# Shaping a nanobody interface on a Brucella VapC toxin

This site on a Brucella VapC family toxin, part of a type II toxin-antitoxin system, poses a mixed chemical problem. A binder must cover nonpolar helical surfaces while accommodating the charged side chains and exposed backbone beside them.

Target sequence: MTTFVDTNILLCMSNPNEEHHQWAIDEFIKCKEAGPTVICDIVYSEFSVGMKNKSDVDTAISAFSVDRLPYTDDALFNAGKVFQIYRHKHKGQKTNVLPDFMIGAIASFHGIPLMTLNKKDYTKYFPALKIICPTK

Starting nanobody: EVQLVESGGGLVQTGDSLRLSCAASGSDLDRYLTAWFRQAPGKQRELVARVLGKDSELYADFAKVRFTISRDTAKQTVYLQMSSLRPEDTAVYYCAVLQVYPFYWGQGTQVTVSS

The predicted pose of the binder on its target:
Amino acid sequence: MTTFVDTNILLCMSNPNEEHHQWAIDEFIKCKEAGPTVICDIVYSEFSVGMKNKSDVDTAISAFSVDRLPYTDDALFNAGKVFQIYRHKHKGQKTNVLPDFMIGAIASFHGIPLMTLNKKDYTKYFPALKIICPTK
Amino acid sequence: EVQLVESGGGLVQTGDSLRLSCAASGSDLDRYLTAWFRQAPGKQRELVARVLGKDSELYADFAKVRFTISRDTAKQTVYLQMSSLRPEDTAVYYCAVLQVYPFYWGQGTQVTVSS
């Protein structure tokens, strides 16, 4: 079983002071035993924010042993349409939610579970997407 | 400030064993991802083994049977026990720690395996 990994999981596993650090480690290990763990380009980019150079990002991805899953045009288009629906409901209020919709869209397109700390970003707009998240 | 010092490399024969050590200062090894990487001449640096969390070990396919990663938290040292060494294991071996950002690296230790 393949598992899609959100950016906040990688960040959480990288910092023992995170509230859900141990849950993220334990759940990631369980998912890795069940099959491949994958990230998309958006997750790569977001994880890069705190890194000095590309080789540090690539090293961390290798050490976690996550694989790269490329986008499809169908997933990209769906992300845009979900964002259109969001903007319509919020009447021109600008928020930066498109990256979350792109992450949700690629996981939903492939029908694979998404591991994340924040299921609220995904459940409304991707109701068929299986979410792996901590119970409070 | 994190400092990592590798030791234990050298020239050995095919079939020999070696134990590499990485002494850490300024870090708490049992709280962070610790890893061994290697880089052979003309090749990209590649993961050999890592420990995630307390004791979750992962090995590259070439290392799964022959190499063992371990840690001694009292000594703040991570080890790589290598057995049944082959000429293709010849590389500079690096210790690395992911402590929030960035990775901290040692300077590397050379392992040379002769026929």

Numbering is sequential along each chain and follows no antibody scheme. All structures and outcomes come from computational prediction, and none is confirmed by experiment. Each mutant is made from and compared with the working design, the best so far.

## 1. Tyr32Asp + Leu58Trp + Leu98Phe + Tyr101Ile

This mutant ranks far lower than the starting nanobody, which remains the working design. Originally, binder Tyr32, Leu58 and Leu98 touch target Pro16, Ser65 and Phe64, respectively, while Tyr101 lies against target Leu11, Phe47, Gly50 and Met51. The mutant cannot be placed reliably, so its contacts offer no explanation.

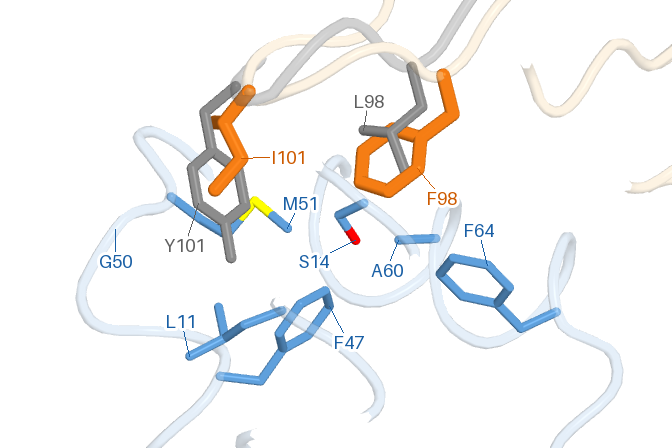
Tyr101Ile and Leu98Phe near target Phe47, Met51 and Phe64, with old side chains gray, new ones orange and target residues blue. These views use one predicted model apiece and draw its polar contacts as dashes; the text goes by what most predictions agree on, which may be fewer bonds.

## 2. Tyr101Arg + Phe103Val

This CDR3 pair is predicted to bind better and is carried forward. Arg101 keeps much of the tyrosine's packing and adds hydrogen bonds to the backbone of target Glu46, Phe47 and Val49. Val103 meets target Asp56, whereas phenylalanine covered Thr59 and Ala60. Arginine's ability to donate to backbone carbonyls may help, although neither substitution is isolated.

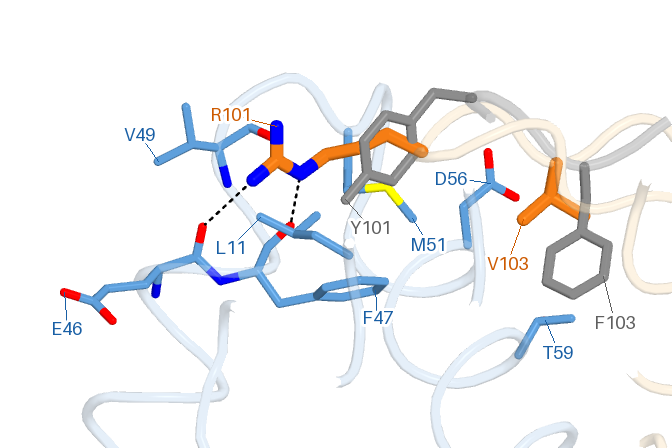
Tyr101Arg and Phe103Val with target Glu46, Phe47, Val49 and Asp56.

## 3. Arg50Tyr + Leu98Ala

The mutant scores far below the working design. It removes binder Arg50, which hydrogen-bonds to the backbone of target Ala63, and shortens Leu98, which rests on target Ala60 and Phe64. No dependable binding arrangement emerges, leaving the cause unresolved.

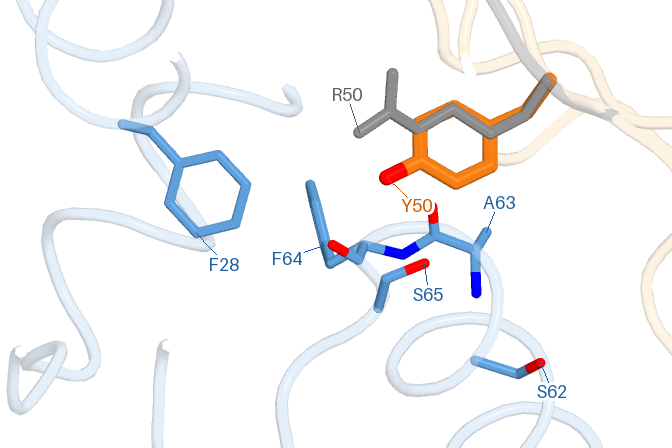
Arg50Tyr, overlaid on the earlier pose, near target Ser62, Ala63 and Phe64.

## 4. Leu52Lys + Leu98Asn

These substitutions are expected to reduce affinity sharply. Binder Leu52 in CDR2 contacts target Met13, Ile25 and Phe28, and Leu98 also has nonpolar partners. Burying a charge or an amide there is probably costly, but the mutant's placement is too uncertain to tell.

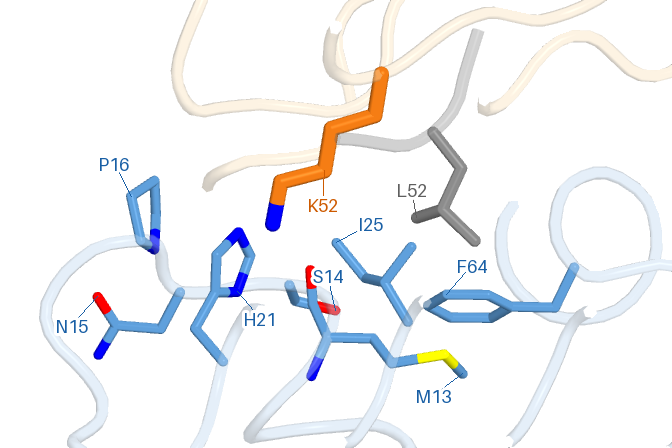
Leu52Lys, overlaid on the earlier pose, near target Met13, Ile25 and Phe64.

## 5. Arg31Pro + Tyr32Ser + Leu33Val + Leu58Ser

This combination ranks far lower. In CDR1, positions 31 and 32 give up target Pro16, and the arginine's hydrogen bond to target Asn17 disappears. Val33 keeps target Phe64 but loses Ala63, while Ser58 only grazes target Ser65. The smaller side chains plausibly leave too much surface uncovered.

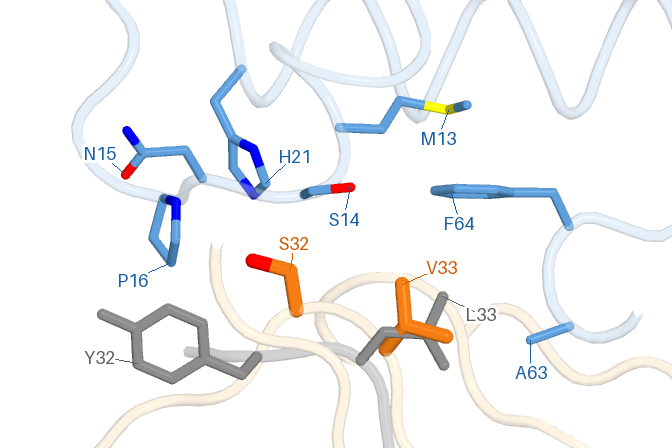
Tyr32Ser and Leu33Val with target Pro16, Ala63 and Phe64.

## 6. Arg50Ala + Arg101Glu

The mutant scores above the working design and replaces it. Ala50 loses the hydrogen bond to target Ala63 and hardly reaches that residue. Glu101 lies against target Met51 and Lys52, exchanging the arginine's hydrogen bonds for one to the Lys52 backbone.

The nanobody also shifts. Framework Phe37 reaches target Ala63, Leu58 reaches target Ile29, and the Lys54 backbone bonds to target Gln22, while Leu98 leaves target Phe64. The gain may reflect this overall repositioning.

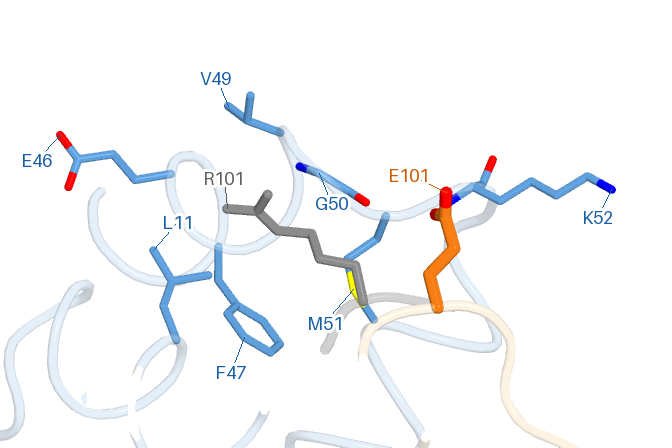
Arg101Glu with target Glu46, Phe47, Met51 and Lys52.

## 7. Tyr32Arg + Val103Tyr

Binding is predicted to be worse. Arg32 loses target Pro16 and finds no stable partner. Tyr103 adds target Met51 but lacks the valine's backbone hydrogen bond to target Asp56. Although binder Gln99 picks up Pro16, binder Arg31, Leu33 and Leu98 all lose packing, suggesting a poorer overall fit.

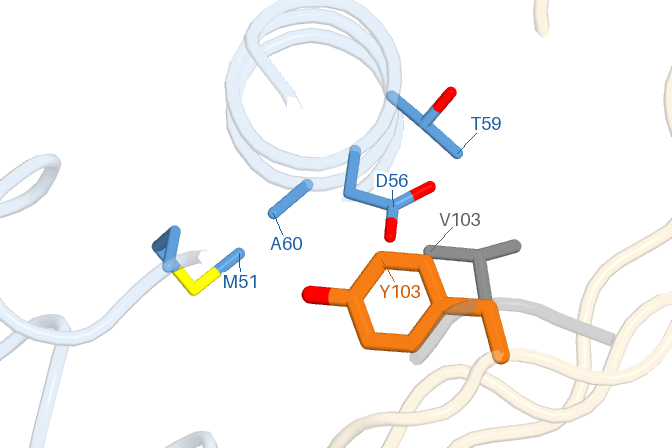
Val103Tyr with target Met51, Asp56 and Thr59.

## 8. Gln99Glu + Val100Tyr

This pair is expected to enhance affinity and enters the working design. Binder position 99 makes no lasting contact in either form. Where Val100 touched target Asn15, Tyr100 reaches target Leu11, Ser14, Phe47, Gly50 and Met51, hydrogen-bonding to the Phe47 and Gly50 backbone. A ring with a polar tip suits this mixed patch, making tyrosine the likelier contributor.

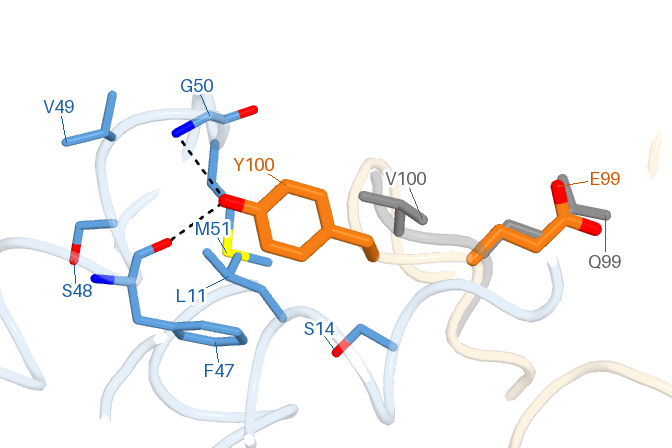
Val100Tyr and Gln99Glu with target Leu11, Phe47, Gly50 and Met51.

## 9. Leu58Phe + Glu101Leu

The mutant ranks far lower. Phe58 keeps the leucine's partners and adds target Ala63 and Ser65. Leu101, whose side chain cannot hydrogen-bond, leaves target Met51 and Lys52 for Gly50. The bonds from binder Lys54 to target Gln22 and from Tyr100 to target Phe47 also vanish. Broader packing apparently fails to offset these polar losses.

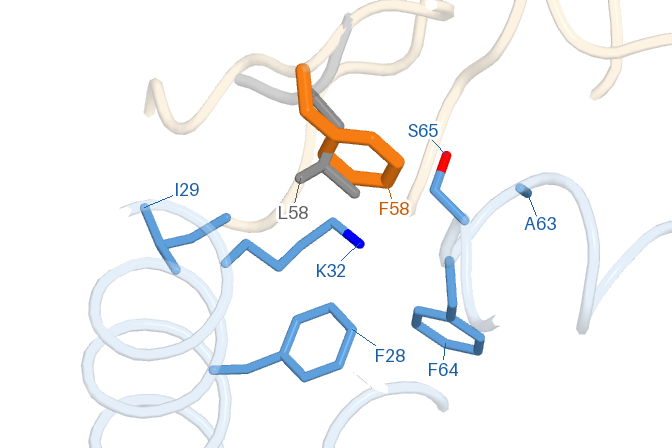
Leu58Phe with target Ile29, Lys32, Phe64 and Ser65.

## 10. Gly53Tyr + Leu98Ala + Tyr100Arg + Glu101Gly

Much worse binding is predicted for this mutant. It replaces CDR3 side chains that engage target Phe47, Met51, Lys52 and Ala60, and adds bulk where Gly53 skims target Gln22 and Ile25. Without a trustworthy model of the complex, these effects cannot be separated.

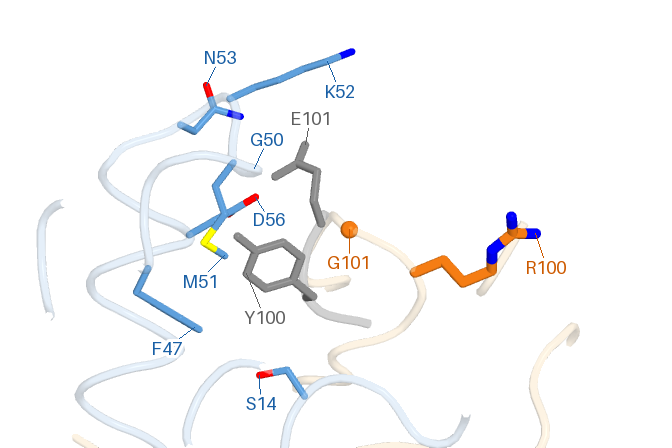
Tyr100Arg and Glu101Gly, overlaid on the earlier pose, near target Phe47, Met51 and Lys52.

## 11. Leu52Pro + Tyr100Phe

This pair scores below the working design. Pro52 keeps target Phe64 but loses Ile25. Phe100 preserves the ring's packing but, lacking a hydroxyl, makes no bonds to the target backbone. Binder Lys54 and Val103 also lose hydrogen bonds, so the missing hydroxyl is only one possible cause.

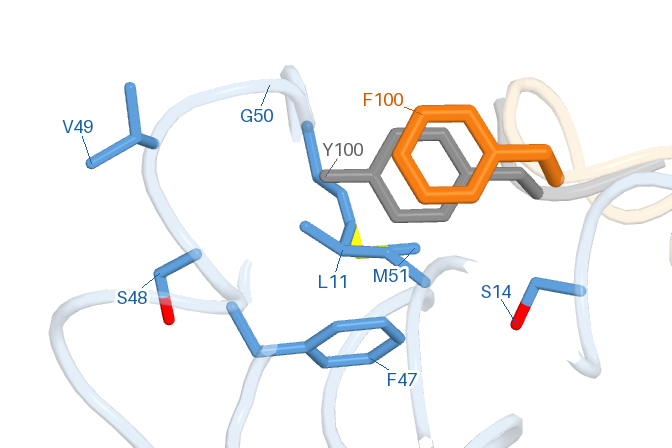
Tyr100Phe with target Leu11, Phe47 and Gly50.

## 12. Leu52Met + Gly53Leu

A large reduction in affinity is expected. In the working design, Leu52 bridges target Ile25 and Phe64, with Gly53 close to target Gln22 and Ile25. The replacements could crowd that helix or distort CDR2, but no reliable pose is available to check this.

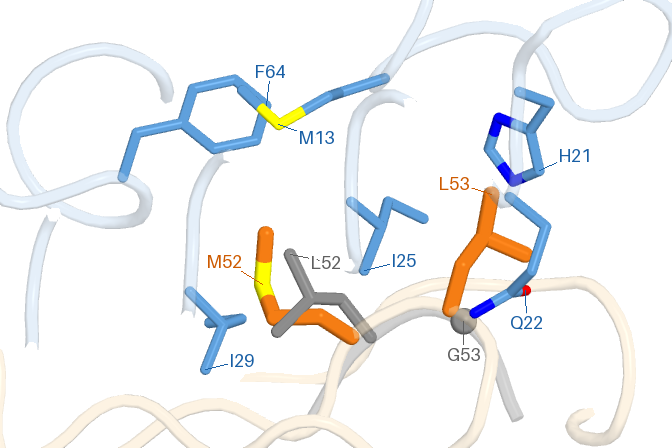
Leu52Met and Gly53Leu, overlaid on the earlier pose, near target Gln22, Ile25 and Phe64.

## 13. Asp30Gly + Arg31Lys + Tyr100Val + Pro102Thr

This mutant ranks higher and becomes the working design. Binder position 30 still has no stable partner, and Lys31 keeps target Pro16 without bonding to Asn17. Val100 returns to target Asn15, surrendering the tyrosine's contacts.

Where proline only brushed target Asp56, Thr102 hydrogen-bonds to it and rests against target Lys52. Binder Glu101 now pairs with Lys52 backbone to backbone. This polar arrangement may outweigh the lost ring, though no substitution can be credited alone.

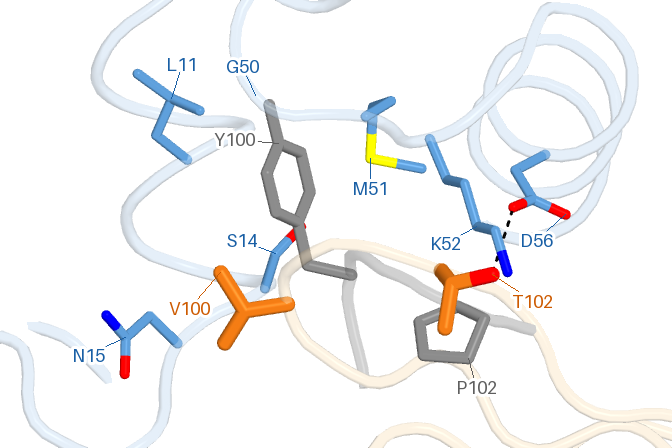
Tyr100Val and Pro102Thr with target Asn15, Lys52 and Asp56.

## 14. Leu52Asp + Leu98Met

The pair is predicted to bind far worse. Aspartate brings a charge to the position facing target Ile25 and Phe64, and methionine replaces the leucine on target Ala60. Charge burial is a plausible penalty, but the mutant's orientation is unresolved.

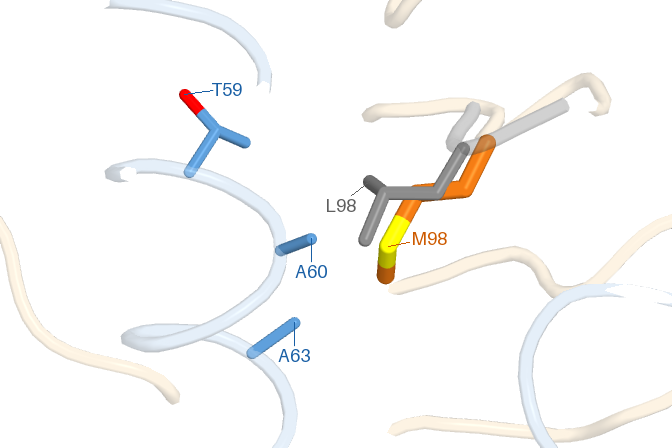
Leu98Met with target Thr59, Ala60 and Ala63.

## 15. Tyr32Phe + Glu57His

The mutant scores about level with the working design and is not adopted. Phe32 covers target Pro16 as tyrosine does, and binder position 57 stays at the fringe of target Ile29. Neither the hydroxyl nor the negative charge appears important here.

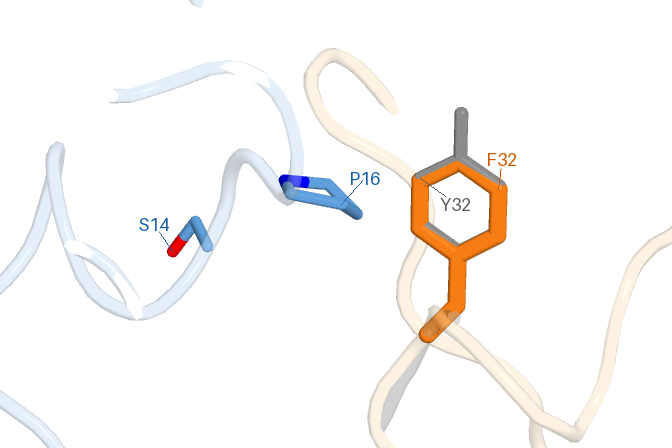
Tyr32Phe with target Ser14 and Pro16.

## 16. Lys31Asn + Tyr32Ile + Leu52Ile + Ser56Asn

Together these substitutions rank far lower. Contacts with target Pro16 and Ile29 persist, but Ile52 holds only target Ile25 and loses Phe64. New hydrogen bonds reach target His21 and Ser14, and binder Leu98 gains packing, while the bonds from binder Lys54, Glu101 and Thr102 disappear. The lost interactions seem to matter more than their replacements.

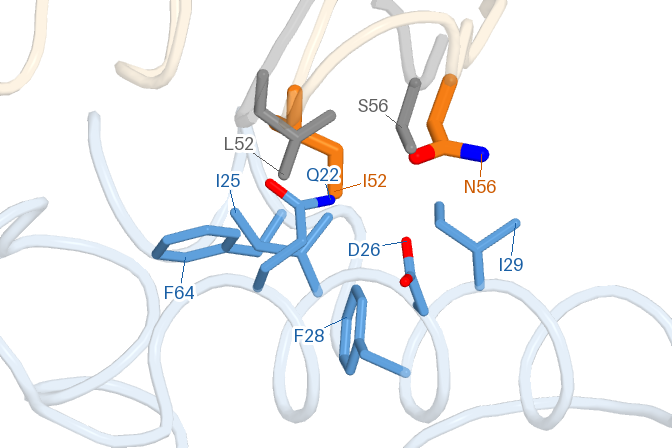
Leu52Ile and Ser56Asn with target Ile25, Ile29 and Phe64.

## 17. Tyr32Met + Val100Tyr

This pair is expected to reduce affinity. Met32 retains target Pro16. Tyr100 now lies on target Asn15 and Pro16 and bonds to Asn17, away from the patch it occupies in mutant 8. Binder Glu101 and Thr102 lose their hydrogen bonds, and Leu52 leaves target Phe64. The value of tyrosine at position 100 probably depends on the surrounding loop.

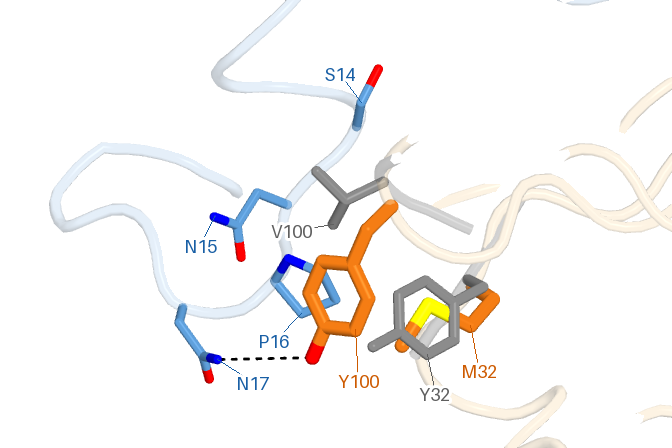
Val100Tyr and Tyr32Met with target Asn15, Pro16 and Asn17.

## 18. Gly53Gln + Leu98Val

The mutant scores below the working design. Val98 still touches target Ala60. Gln53 gains a hydrogen bond to target His21, but neighboring Lys54 loses its backbone bond to target Gln22. Glycine may permit the CDR2 shape that this bond requires, although the shorter valine could also contribute.

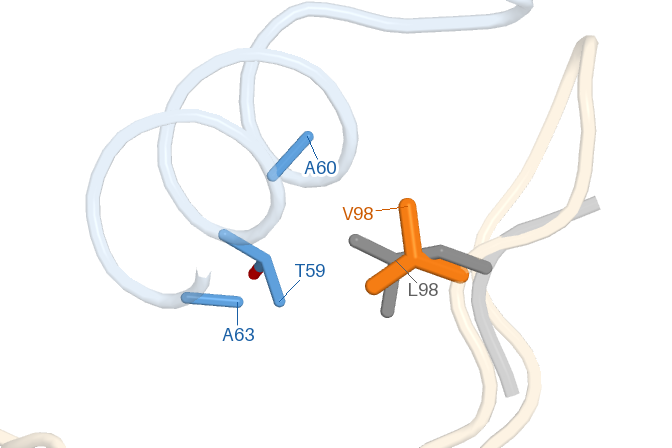
Leu98Val with target Thr59, Ala60 and Ala63.

## The resulting design and its interface

Mutant 13 is the overall best, ranking far higher than the start with a confidently predicted interface. Its net substitutions are Asp30Gly + Arg31Lys + Arg50Ala + Gln99Glu + Tyr101Glu + Pro102Thr + Phe103Val.

Final sequence: EVQLVESGGGLVQTGDSLRLSCAASGSDLGKYLTAWFRQAPGKQRELVAAVLGKDSELYADFAKVRFTISRDTAKQTVYLQMSSLRPEDTAVYYCAVLEVETVYWGQGTQVTVSS

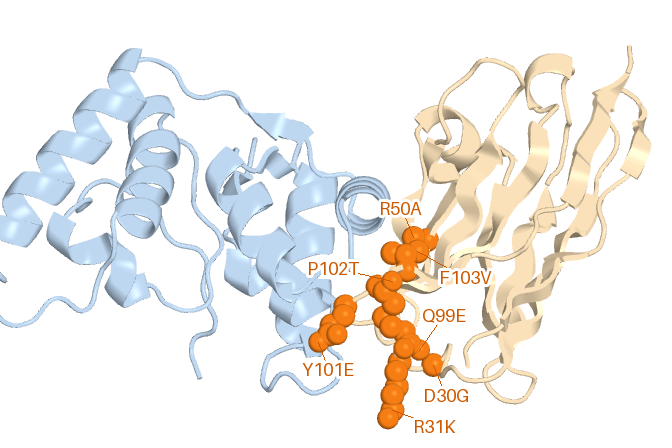
The final complex, with the target pale blue, the binder pale orange and side chains that differ from the start as orange spheres.

The predictions favor a nonpolar center. Binder Leu33, Leu52 and Leu58 surround target Phe64, with the latter two extending to target Ile25 and Ile29, and Leu98 covers target Ala60. Framework Phe37, Leu47 and Trp105 line the target helix around Thr59 and Ala63. At binder position 32, either tyrosine or phenylalanine appears to suit target Pro16.

Around this center, the predictions favor well-placed hydrogen bonds: the binder backbone at positions 54, 101 and 103 engages target Gln22, Lys52 and Asp56, respectively, and the small, polar Thr102 also bonds to Asp56. Compact valines at binder positions 100 and 103 fit this arrangement, whereas Tyr100 is favored only in the earlier loop containing Pro102.

The predictions argue against replacing binder Leu52, Leu58 or Leu98, even with other nonpolar residues, and against enlarging Gly53 or putting isoleucine, leucine or glycine at position 101. Each caution is inferred from combined substitutions. Overall, they favor keeping the leucine packing and its flanking hydrogen bonds together, and avoiding added contacts that displace either.